# Antibody Fv substitutions against a Bacteroidota YbjN domain-containing protein

Target sequence: MYEEIISRVEATLKTLGIEPSEAKTGEGQYNINKDEKTEVLVDVWSENDRTFFQVMSPVTKINDDTRIEVLKMLLEENHGMVEAAFTLIQGQIFVKETIECSAFFNQERAISVITRIAFYSETYMTKWNNV

Starting Fv: VH: QVQLQQSGAELVKPGASVKLSCKASGYTFTRYILYWVKQRPGQGLEWIGEISPKSGETNFNEKFKSKATLTVDKSSSTAYMQLSSLTSEDSAVYYCTRFSLSAYWGQGTLVTVSA VL: DIQMTQSPASLSVSVGETVTITCRASENILSALAWYQQKQGKSPQLLVYAASYLADGVPSRFSGSGSGTQYSLKINSLQSEDFGSYYCQHYYYESWTFGGGTKLEIK

This is the structural model for those sequences.
């Protein structure tokens, strides 16, 4: 399963015009920069005989001076997103989607997740730069 | 800014060869596959093939496999396409393009094959 | 080889009208489909990628839809700057194929 999913993910990167060996940052990990400005991070891993595909992209940083209204808006946006959510790691806000891979995981699914996360990241990066 | 700068127009005789260039700037050259596209006057777009600047690996439309040769020079961030055994059917504008979650196109190179 | 059948080949319409251009793929291309606009004498410009995502800077009057083998580009409330040629293109695994194009002309 894991090796099959890696092969499908790397084929997806090629379909997206990206050299997998140049994007690879570790085992099952890829960075597919969009427009040299937006990072899109892909991670494939297995745990307990389950294989996962995750895409996330940094949107903005927060700190102790960040207004509560910004955090409230992030949580409200999470309610409106069906398959993606904002998450926080060490002060960095990401938009993220994680799926468990089945035998039916294919390029269409991978392209959809990658594309959605890249699009949301750019959308909200622009929105939060103005707040 | 990502930019693909193509070489200038070519006027060539039937049976000759021509080598077109596409210089990339504003990004890591080896990270993205480069594609080549043909457009005859007043006609649609045709994919010729692609090259990985990292490995030099190529993939071609079967129609162009014996017509076109794709290479790169990593040190100058430049891709090349050589067209051989030129005929009037090869008279066209030729584009290089980088396509992923966005697209960047060169300005095109006009090749005219005439006796 | 995956073939792309684009229709109509040409269309004469007035400013303010709504236009739909279609592409049919000979096999499932898994939404790996792009739409381009090309003005005479210019390079193609990306409008839509992954079937339905607007490229940066593309007006919201453009929209893409479809999946599997059937895809559409819709232009609402045509503007004078929308006239030109339009192409669909699959970029599904190992190859590209462009549709035959649609020439959009002012009536």
């Amino acid at each position: 399963m894991y090796e099959e999913i890696i092969s499908r993910v790397e084929a997806t990167l090629k379909t997206l015009g990206i050299e997998p060996s140049e994007a690879k940052t570790g085992e099952g990990q890829y960075n597919i920069n969009k427009d040299e400005k937006t990072e899109v991070l892909v991670d494939v891993w297995s745990e307990n005989d389950r294989t996962f595909f995750q895409v996330m992209s940094p949107v903005t940083k927060i700190n102790d001076d960040t207004r509560i209204e910004v955090l409230k808006m992030l949580l409200e946006e999470n309610h409106g997103m069906v398959e993606a959510a904002f998450t926080l790691i060490q002060g960095q806000i990401f938009v993220k989607e994680t799926i468990e891979c089945s035998a039916f995981f294919n390029q269409e699914r991978a392209i959809s997740v990658i594309t959605r996360i890249a699009f949301y990241s750019e959308t909200y990066m622009t929105k939060w730069n103005n707040v | 800014q990502v930019q693909l700068q193509q070489s200038g127009a070519e006027l060539v005789k039937p049976g000759a060869s021509v080598k077109l260039s596409c210089k990339a700037s504003g990004y890591t050259f080896t990270r993205y596959i480069l594609y080549w596209v043909k457009q005859r006057p007043g006609q649609g777009l045709e994919w010729i093939g692609e090259i990985s600047p990292k490995s030099g690996e190529t993939n071609f439309n079967e129609k162009f496999k014996s017509k076109a040769t794709l290479t790169v020079d990593k040190s100058s961030s430049t891709a090349y396409m050589q067209l051989s055994s030129l005929t009037s059917e090869d008279s066209a504008v030729y584009y290089c393009t980088r396509f992923s979650l966005s697209a960047y196109w060169g300005q095109g190179t006009l090749v005219t094959v005439s006796a | 080889d995956i073939q792309m059948t684009q229709s109509p080949a040409s269309l004469s319409v007035s400013v303010g009208e709504t236009v739909t251009i279609t592409c049919r793929a000979s096999e499932n291309i898994l939404s790996a489909l792009a739409w381009y606009q090309q003005k005479q004498g210019k390079s193609p410009q990306l409008l839509v990628y992954a079937a339905s995502y607007l490229a940066d800077g593309v007006p919201s009057r453009f929209s893409g839809s479809g999946s599997g083998t059937q895809y559409s580009l819709k232009i609402n409330s045509l503007q004078s700057e929308d006239f030109g040629s339009y192409y669909c293109q699959h970029y599904y695994y190992e190859s590209w194929t462009f549709g035959g194009g649609t020439k959009l002309e002012i009536k």

The site on this YbjN domain-containing protein spanned the helical stretches around K14–L16 and Q107–E122, the G17–E19 loop with nearby E22, and the N33–K37 loop. In the starting design, VH engaged the loops and E22, while VL lay mainly against the helices. Residues are numbered sequentially along each chain.

All structures were predicted, and every effect on binding was computed from them rather than measured. Each trial was compared with the baseline, the best design up to that point.

## Trial 1: VH Y35->K and S100->E

This pair weakened the modelled interaction. VH Y35 had grazed target K14 and G17, whereas lysine made no steady contact. Glutamate at VH 100 kept serine's packing on target I18 and also reached K34, while VH L101 gained contact with target L16. Placing charges near a partly nonpolar patch may have been costly, but neither substitution was tested alone. Both were dropped.

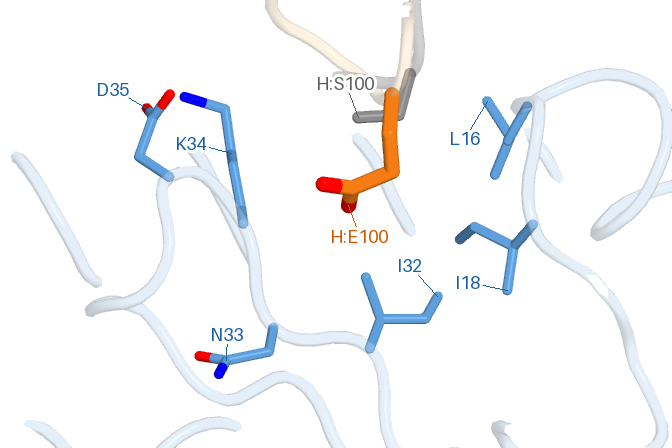
VH S100->E near target L16, I18 and K34, with the old side chain gray, the new one orange and target residues blue. Each close-up shows one of several predicted models, with close polar atoms joined by dashes; the description keeps to bonds found in a majority of the models.

## Trial 2: VH R31->S and I33->F

The modelled interaction became stronger with these substitutions. Serine at VH 31 kept the backbone hydrogen bond with target E19 but gave up arginine's contacts with target E22 and N31. Phenylalanine at VH 33 preserved the backbone bond to target G17 and extended its packing from G17 to I18 and E19. VH Y27 lost contact with target E36.

The broad ring plausibly covered the loop better than isoleucine, though the credit could not be divided between the substitutions. Both entered the baseline.

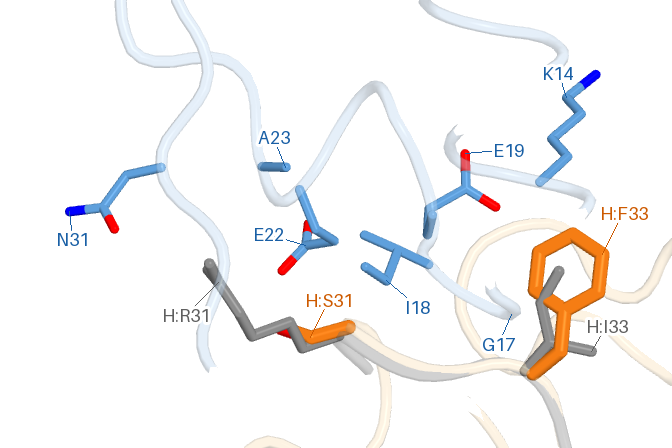
VH R31->S and I33->F beside target G17, I18, E19 and E22.

## Trial 3: VL Y93->D

Aspartate left the modelled interaction essentially unchanged. The CDR-L3 tyrosine had only brushed target T15, and its replacement brushed T15 and Q107, suggesting that little depended on this position at that stage. VH L101 picked up packing on target L16 and N33 without evident benefit. The tyrosine stayed.

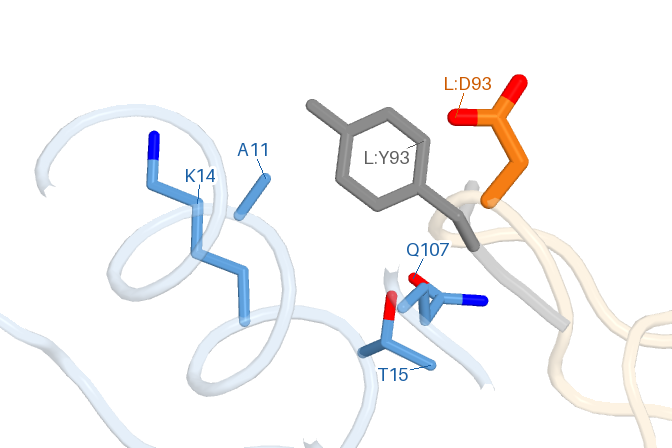
VL Y93->D near target T15 and Q107.

## Trial 4: VH S52->Y

Tyrosine made the modelled interaction much weaker. The CDR-H2 serine had hydrogen-bonded to target E19, but the variant could not be placed reliably, so its contacts were unknown. A bulky ring probably did not fit where a short hydroxyl side chain met the carboxylate. Serine was retained.

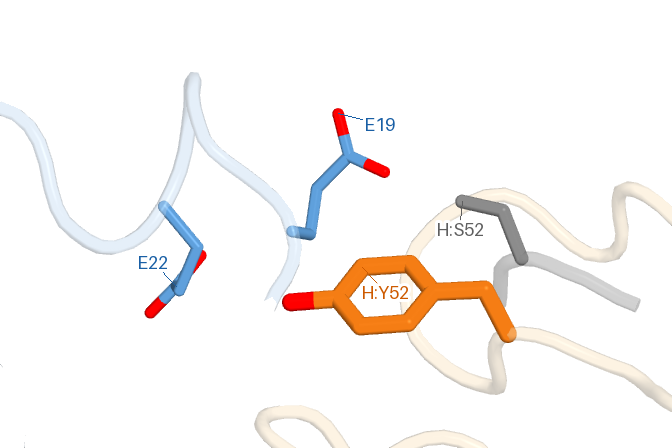
VH S52->Y with target E19 and E22.

## Trial 5: VH T30->R and L101->Q

Together these sharply weakened the modelled interaction. Arginine at VH 30 exchanged threonine's hydrogen bond to target E22 for a salt bridge. VH L101 had packed on target K34 and I114, while glutamine only skimmed N33, I114, T115 and A118. VH Y32 gained a hydrogen bond to target D35, and VH F33 lost its packing on E19.

Loss of hydrophobic packing in CDR-H3 was a plausible cause, although the arginine may also have contributed. Neither was kept.

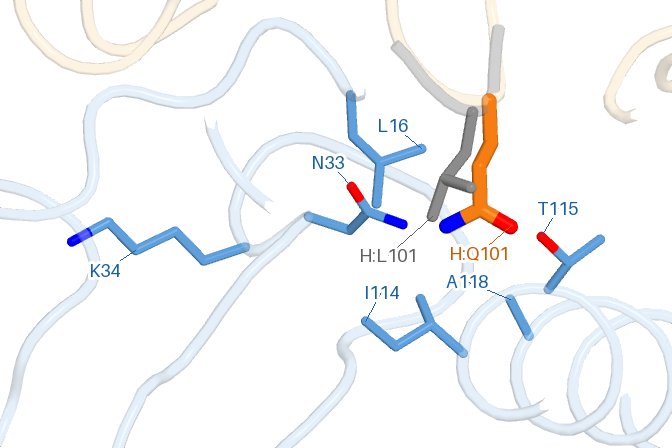
VH L101->Q among target N33, K34, I114 and T115.

## Trial 6: VH T28->S and S52->N

A weaker modelled interaction followed this pair. VH 28 stayed peripheral, with serine lightly touching target D35 as well as E22. Asparagine at VH 52 still hydrogen-bonded to target E19, but VH F33 lost its packing on I18 and E19. Read alongside the tyrosine result, this suggested that position 52 had little room beyond serine, though an effect of T28->S could not be excluded. The baseline stood.

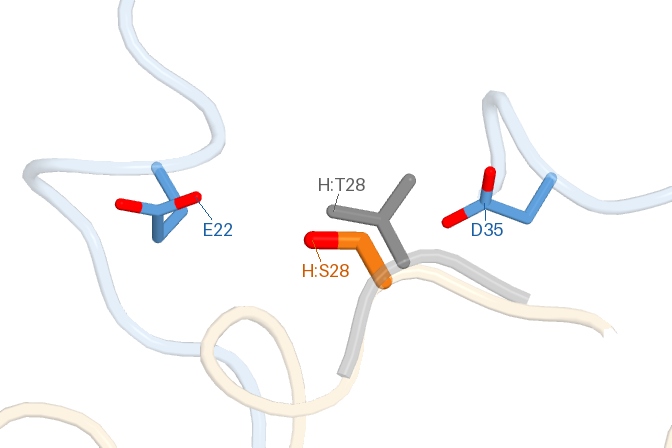
VH T28->S near target E22 and D35.

## Trial 7: VL Y53->K

The modelled interaction was about as strong with lysine. The CDR-L2 tyrosine had packed on target T115, R116 and F119, and lysine retained only T115. The ring's wider coverage of this helix apparently added little. The substitution was not adopted.

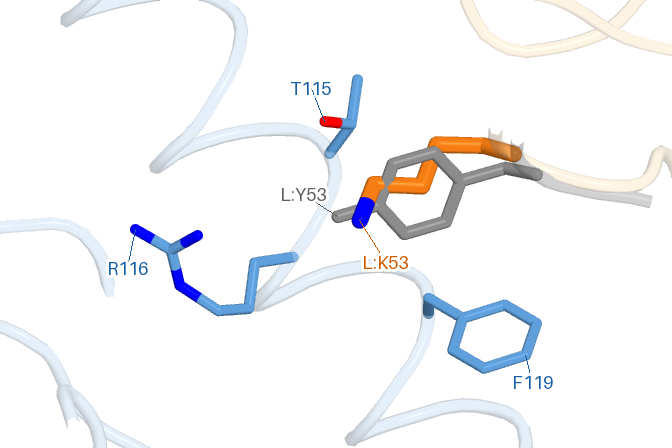
VL Y53->K against target T115, R116 and F119.

## Trial 8: VH K54->G

Glycine strengthened the modelled interaction. Lysine had packed on target E19 and E22 and formed a salt bridge with E22, whereas glycine scarcely reached either. Its neighbours engaged instead: VH S55 hydrogen-bonded to target E19, and VH E57 formed a salt bridge with target K14, despite also approaching the like-charged E19. VH F33 lost its packing on E19.

Removing the long side chain may have let CDR-H2 settle differently, outweighing an ion pair at the edge of the site. Glycine was carried forward.

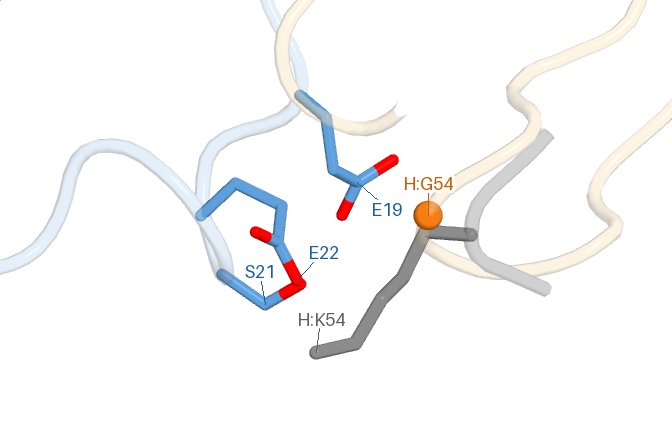
VH K54->G beside target E19, S21 and E22.

## Trial 9: VH S31->K and L101->A

With these substitutions the modelled interaction was far weaker. VH S31 had shared a backbone hydrogen bond with target E19, and VH L101 had packed on target K34. No dependable arrangement was predicted for the variant. Since the starting design had accommodated arginine at VH 31, shrinking the leucine seemed the likelier cause, but this was not isolated. Both were discarded.

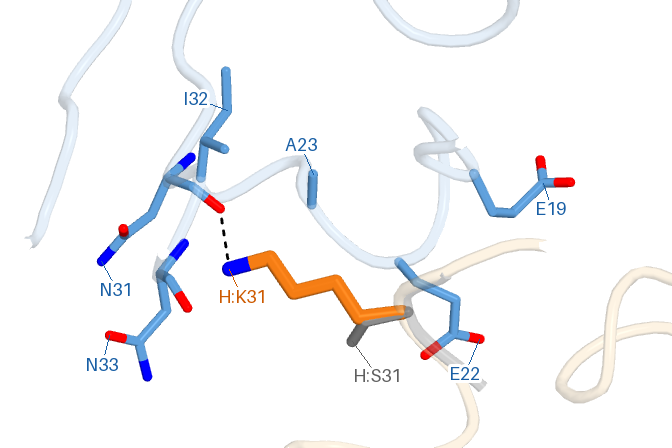
VH S31->K with target E19, E22 and N31.

## Trial 10: VL Y49->M

This framework substitution made no appreciable difference to the modelled interaction. Tyrosine had packed on target T115, while methionine only grazed L16. Meanwhile VH L101 gained packing on target I114, and VL S31 packed on and hydrogen-bonded to target E108, possibly offsetting the loss. Tyrosine remained.

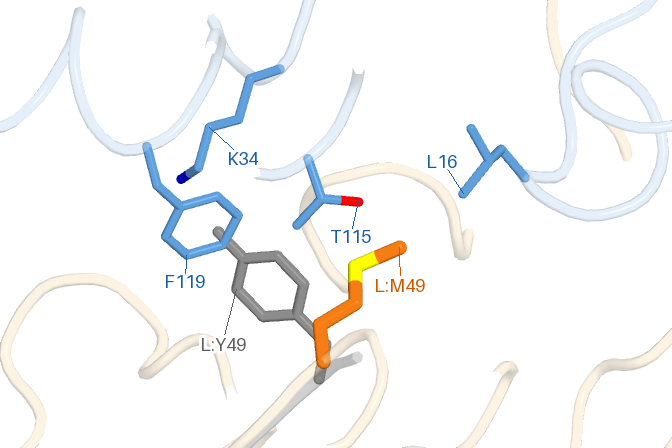
VL Y49->M near target L16 and T115.

## Trial 11: VL Y92->L

Leucine gave a stronger modelled interaction. Its own contacts did not explain this: tyrosine had brushed target T15, and leucine merely brushed T15 and Q107. However, VL Y93 now packed on target K14 and T15, and VH S102 hydrogen-bonded to target E36. The smaller side chain may have allowed CDR-L3 to seat better against the helix. Leucine joined the baseline.

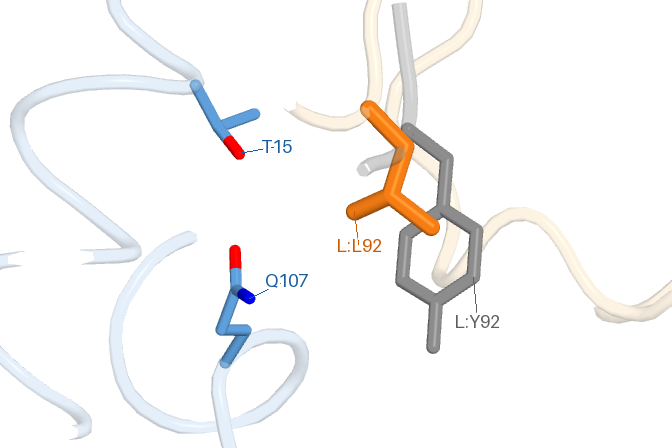
VL Y92->L near target T15 and Q107.

## Trial 12: VL Y91->R

The modelled interaction weakened with arginine. Tyrosine had packed on target T15, whereas arginine hydrogen-bonded to its backbone and packed on L16. VH L101 gained contact with target I114, but VL Y93 lost its packing on T15 and VH S102 lost its bond to target E36. A charged group probably suited this uncharged patch less well than a ring. The tyrosine was kept.

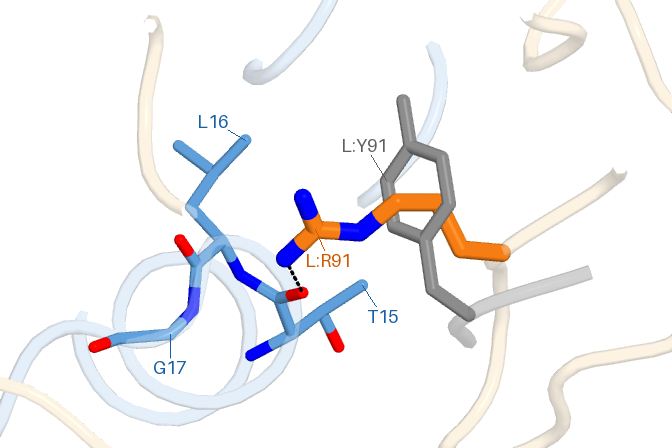
VL Y91->R against target T15, L16 and G17.

## Trial 13: VH F33->Y

Adding a hydroxyl left the modelled interaction level. Both aromatic residues packed on target K14, G17 and I18 and made the backbone hydrogen bond to G17. The hydroxyl found no partner on the target, suggesting that the ring was the useful part of the side chain. Phenylalanine stayed.

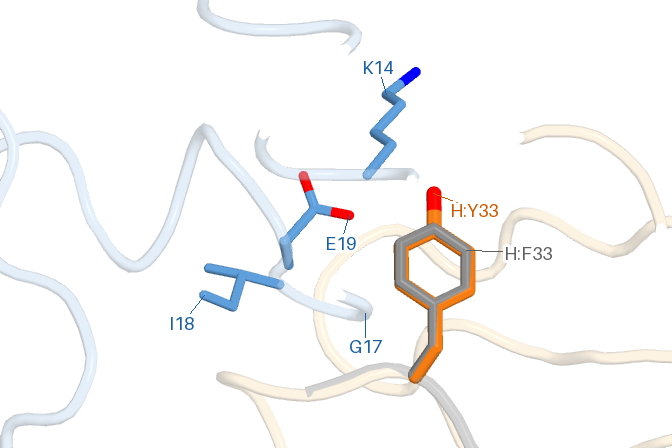
VH F33->Y over target K14, G17 and I18.

## Trial 14: VH S31->R and L101->Y

The modelled interaction held steady with this pair. Arginine at VH 31 kept the backbone bond to target E19, packed on E22 and hydrogen-bonded to the backbones of E22 and N31. At VH 101, tyrosine traded leucine's packing on target N33 for L16, K34 and T115. VH Y27 shifted from target D35 to E36, VH Y32 bonded to target E36 and the N33 backbone, and VH T28 lost its bonds to D35.

Gains and losses may have cancelled. The result was consistent with VH 101 needing hydrophobic bulk, but neither substitution was adopted.

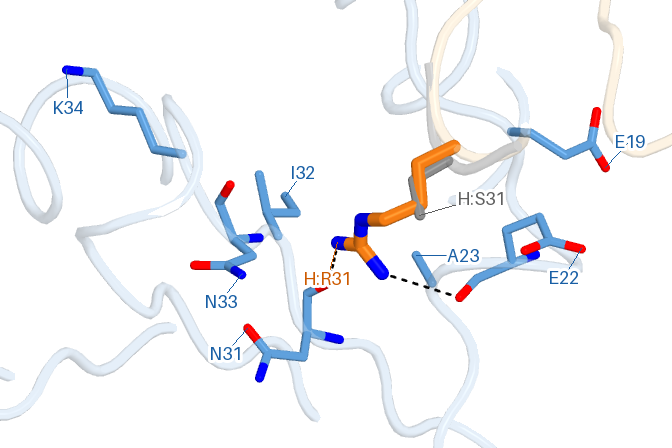
VH S31->R beside target E19, E22 and N31.

## Trial 15: VH G54->S

Serine neither strengthened nor weakened the modelled interaction noticeably. Unlike glycine, it packed on and hydrogen-bonded to target E22, and VH F33 regained contact with target E19. In exchange, VH S55 lost its bond to E19, VH E57 lost its salt bridge with target K14, and VH F33 no longer packed on K14. Either small residue thus seemed workable, through different contacts. Glycine remained.

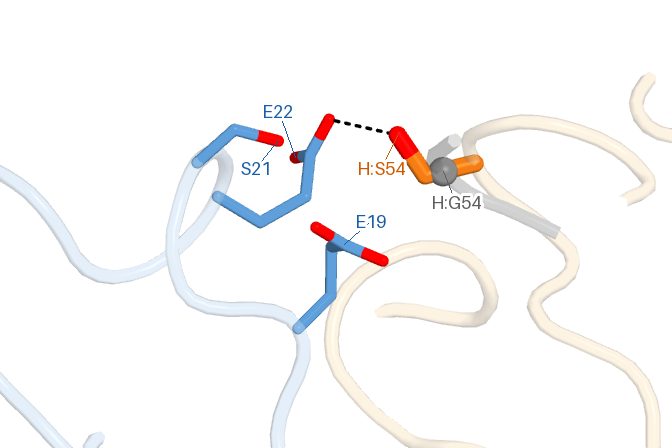
VH G54->S beside target E19, S21 and E22.

## The final design

The best design came from trial 11 and carried VH R31->S, I33->F and K54->G with VL Y92->L. Its modelled interaction was much stronger than that of the starting Fv, and its interface was confidently predicted.

Final Fv: VH: QVQLQQSGAELVKPGASVKLSCKASGYTFTSYFLYWVKQRPGQGLEWIGEISPGSGETNFNEKFKSKATLTVDKSSSTAYMQLSSLTSEDSAVYYCTRFSLSAYWGQGTLVTVSA VL: DIQMTQSPASLSVSVGETVTITCRASENILSALAWYQQKQGKSPQLLVYAASYLADGVPSRFSGSGSGTQYSLKINSLQSEDFGSYYCQHYLYESWTFGGGTKLEIK

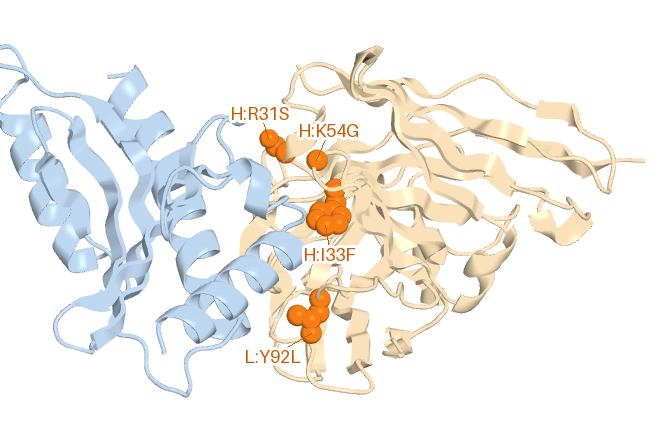
The whole final complex, with the target pale blue, the Fv pale orange and side chains that differ from the start as orange spheres.

## What this target wants from a binder

The predictions favored a close fit along the target G17–E19 loop, with backbone hydrogen bonds from VH 31 and 33, an aromatic ring at VH 33, serine at VH 52 and a small residue at VH 54. In the final model, VH T28 and T30 bonded to target D35 and E22, while VH R98, S102 and Y104 engaged target E36. Paired substitutions suggested keeping leucine or tyrosine at VH 101.

On the helices, the predictions favored tyrosine at VL 91 against target T15 and leucine at VL 92, beside which VL Y93 packed on target K14 and T15. VL 49 and 53 each tolerated a non-aromatic replacement.

The models argued against bulk at VH 52, lysine at VH 54 and arginine at VL 91. Less certainly, they disfavored alanine or glutamine at VH 101 and paired charges at VH 35 and 100. A salt bridge to target E22 was no guarantee of stronger predicted binding, and what a substitution did to its neighbours' contacts often appeared to matter as much as its own.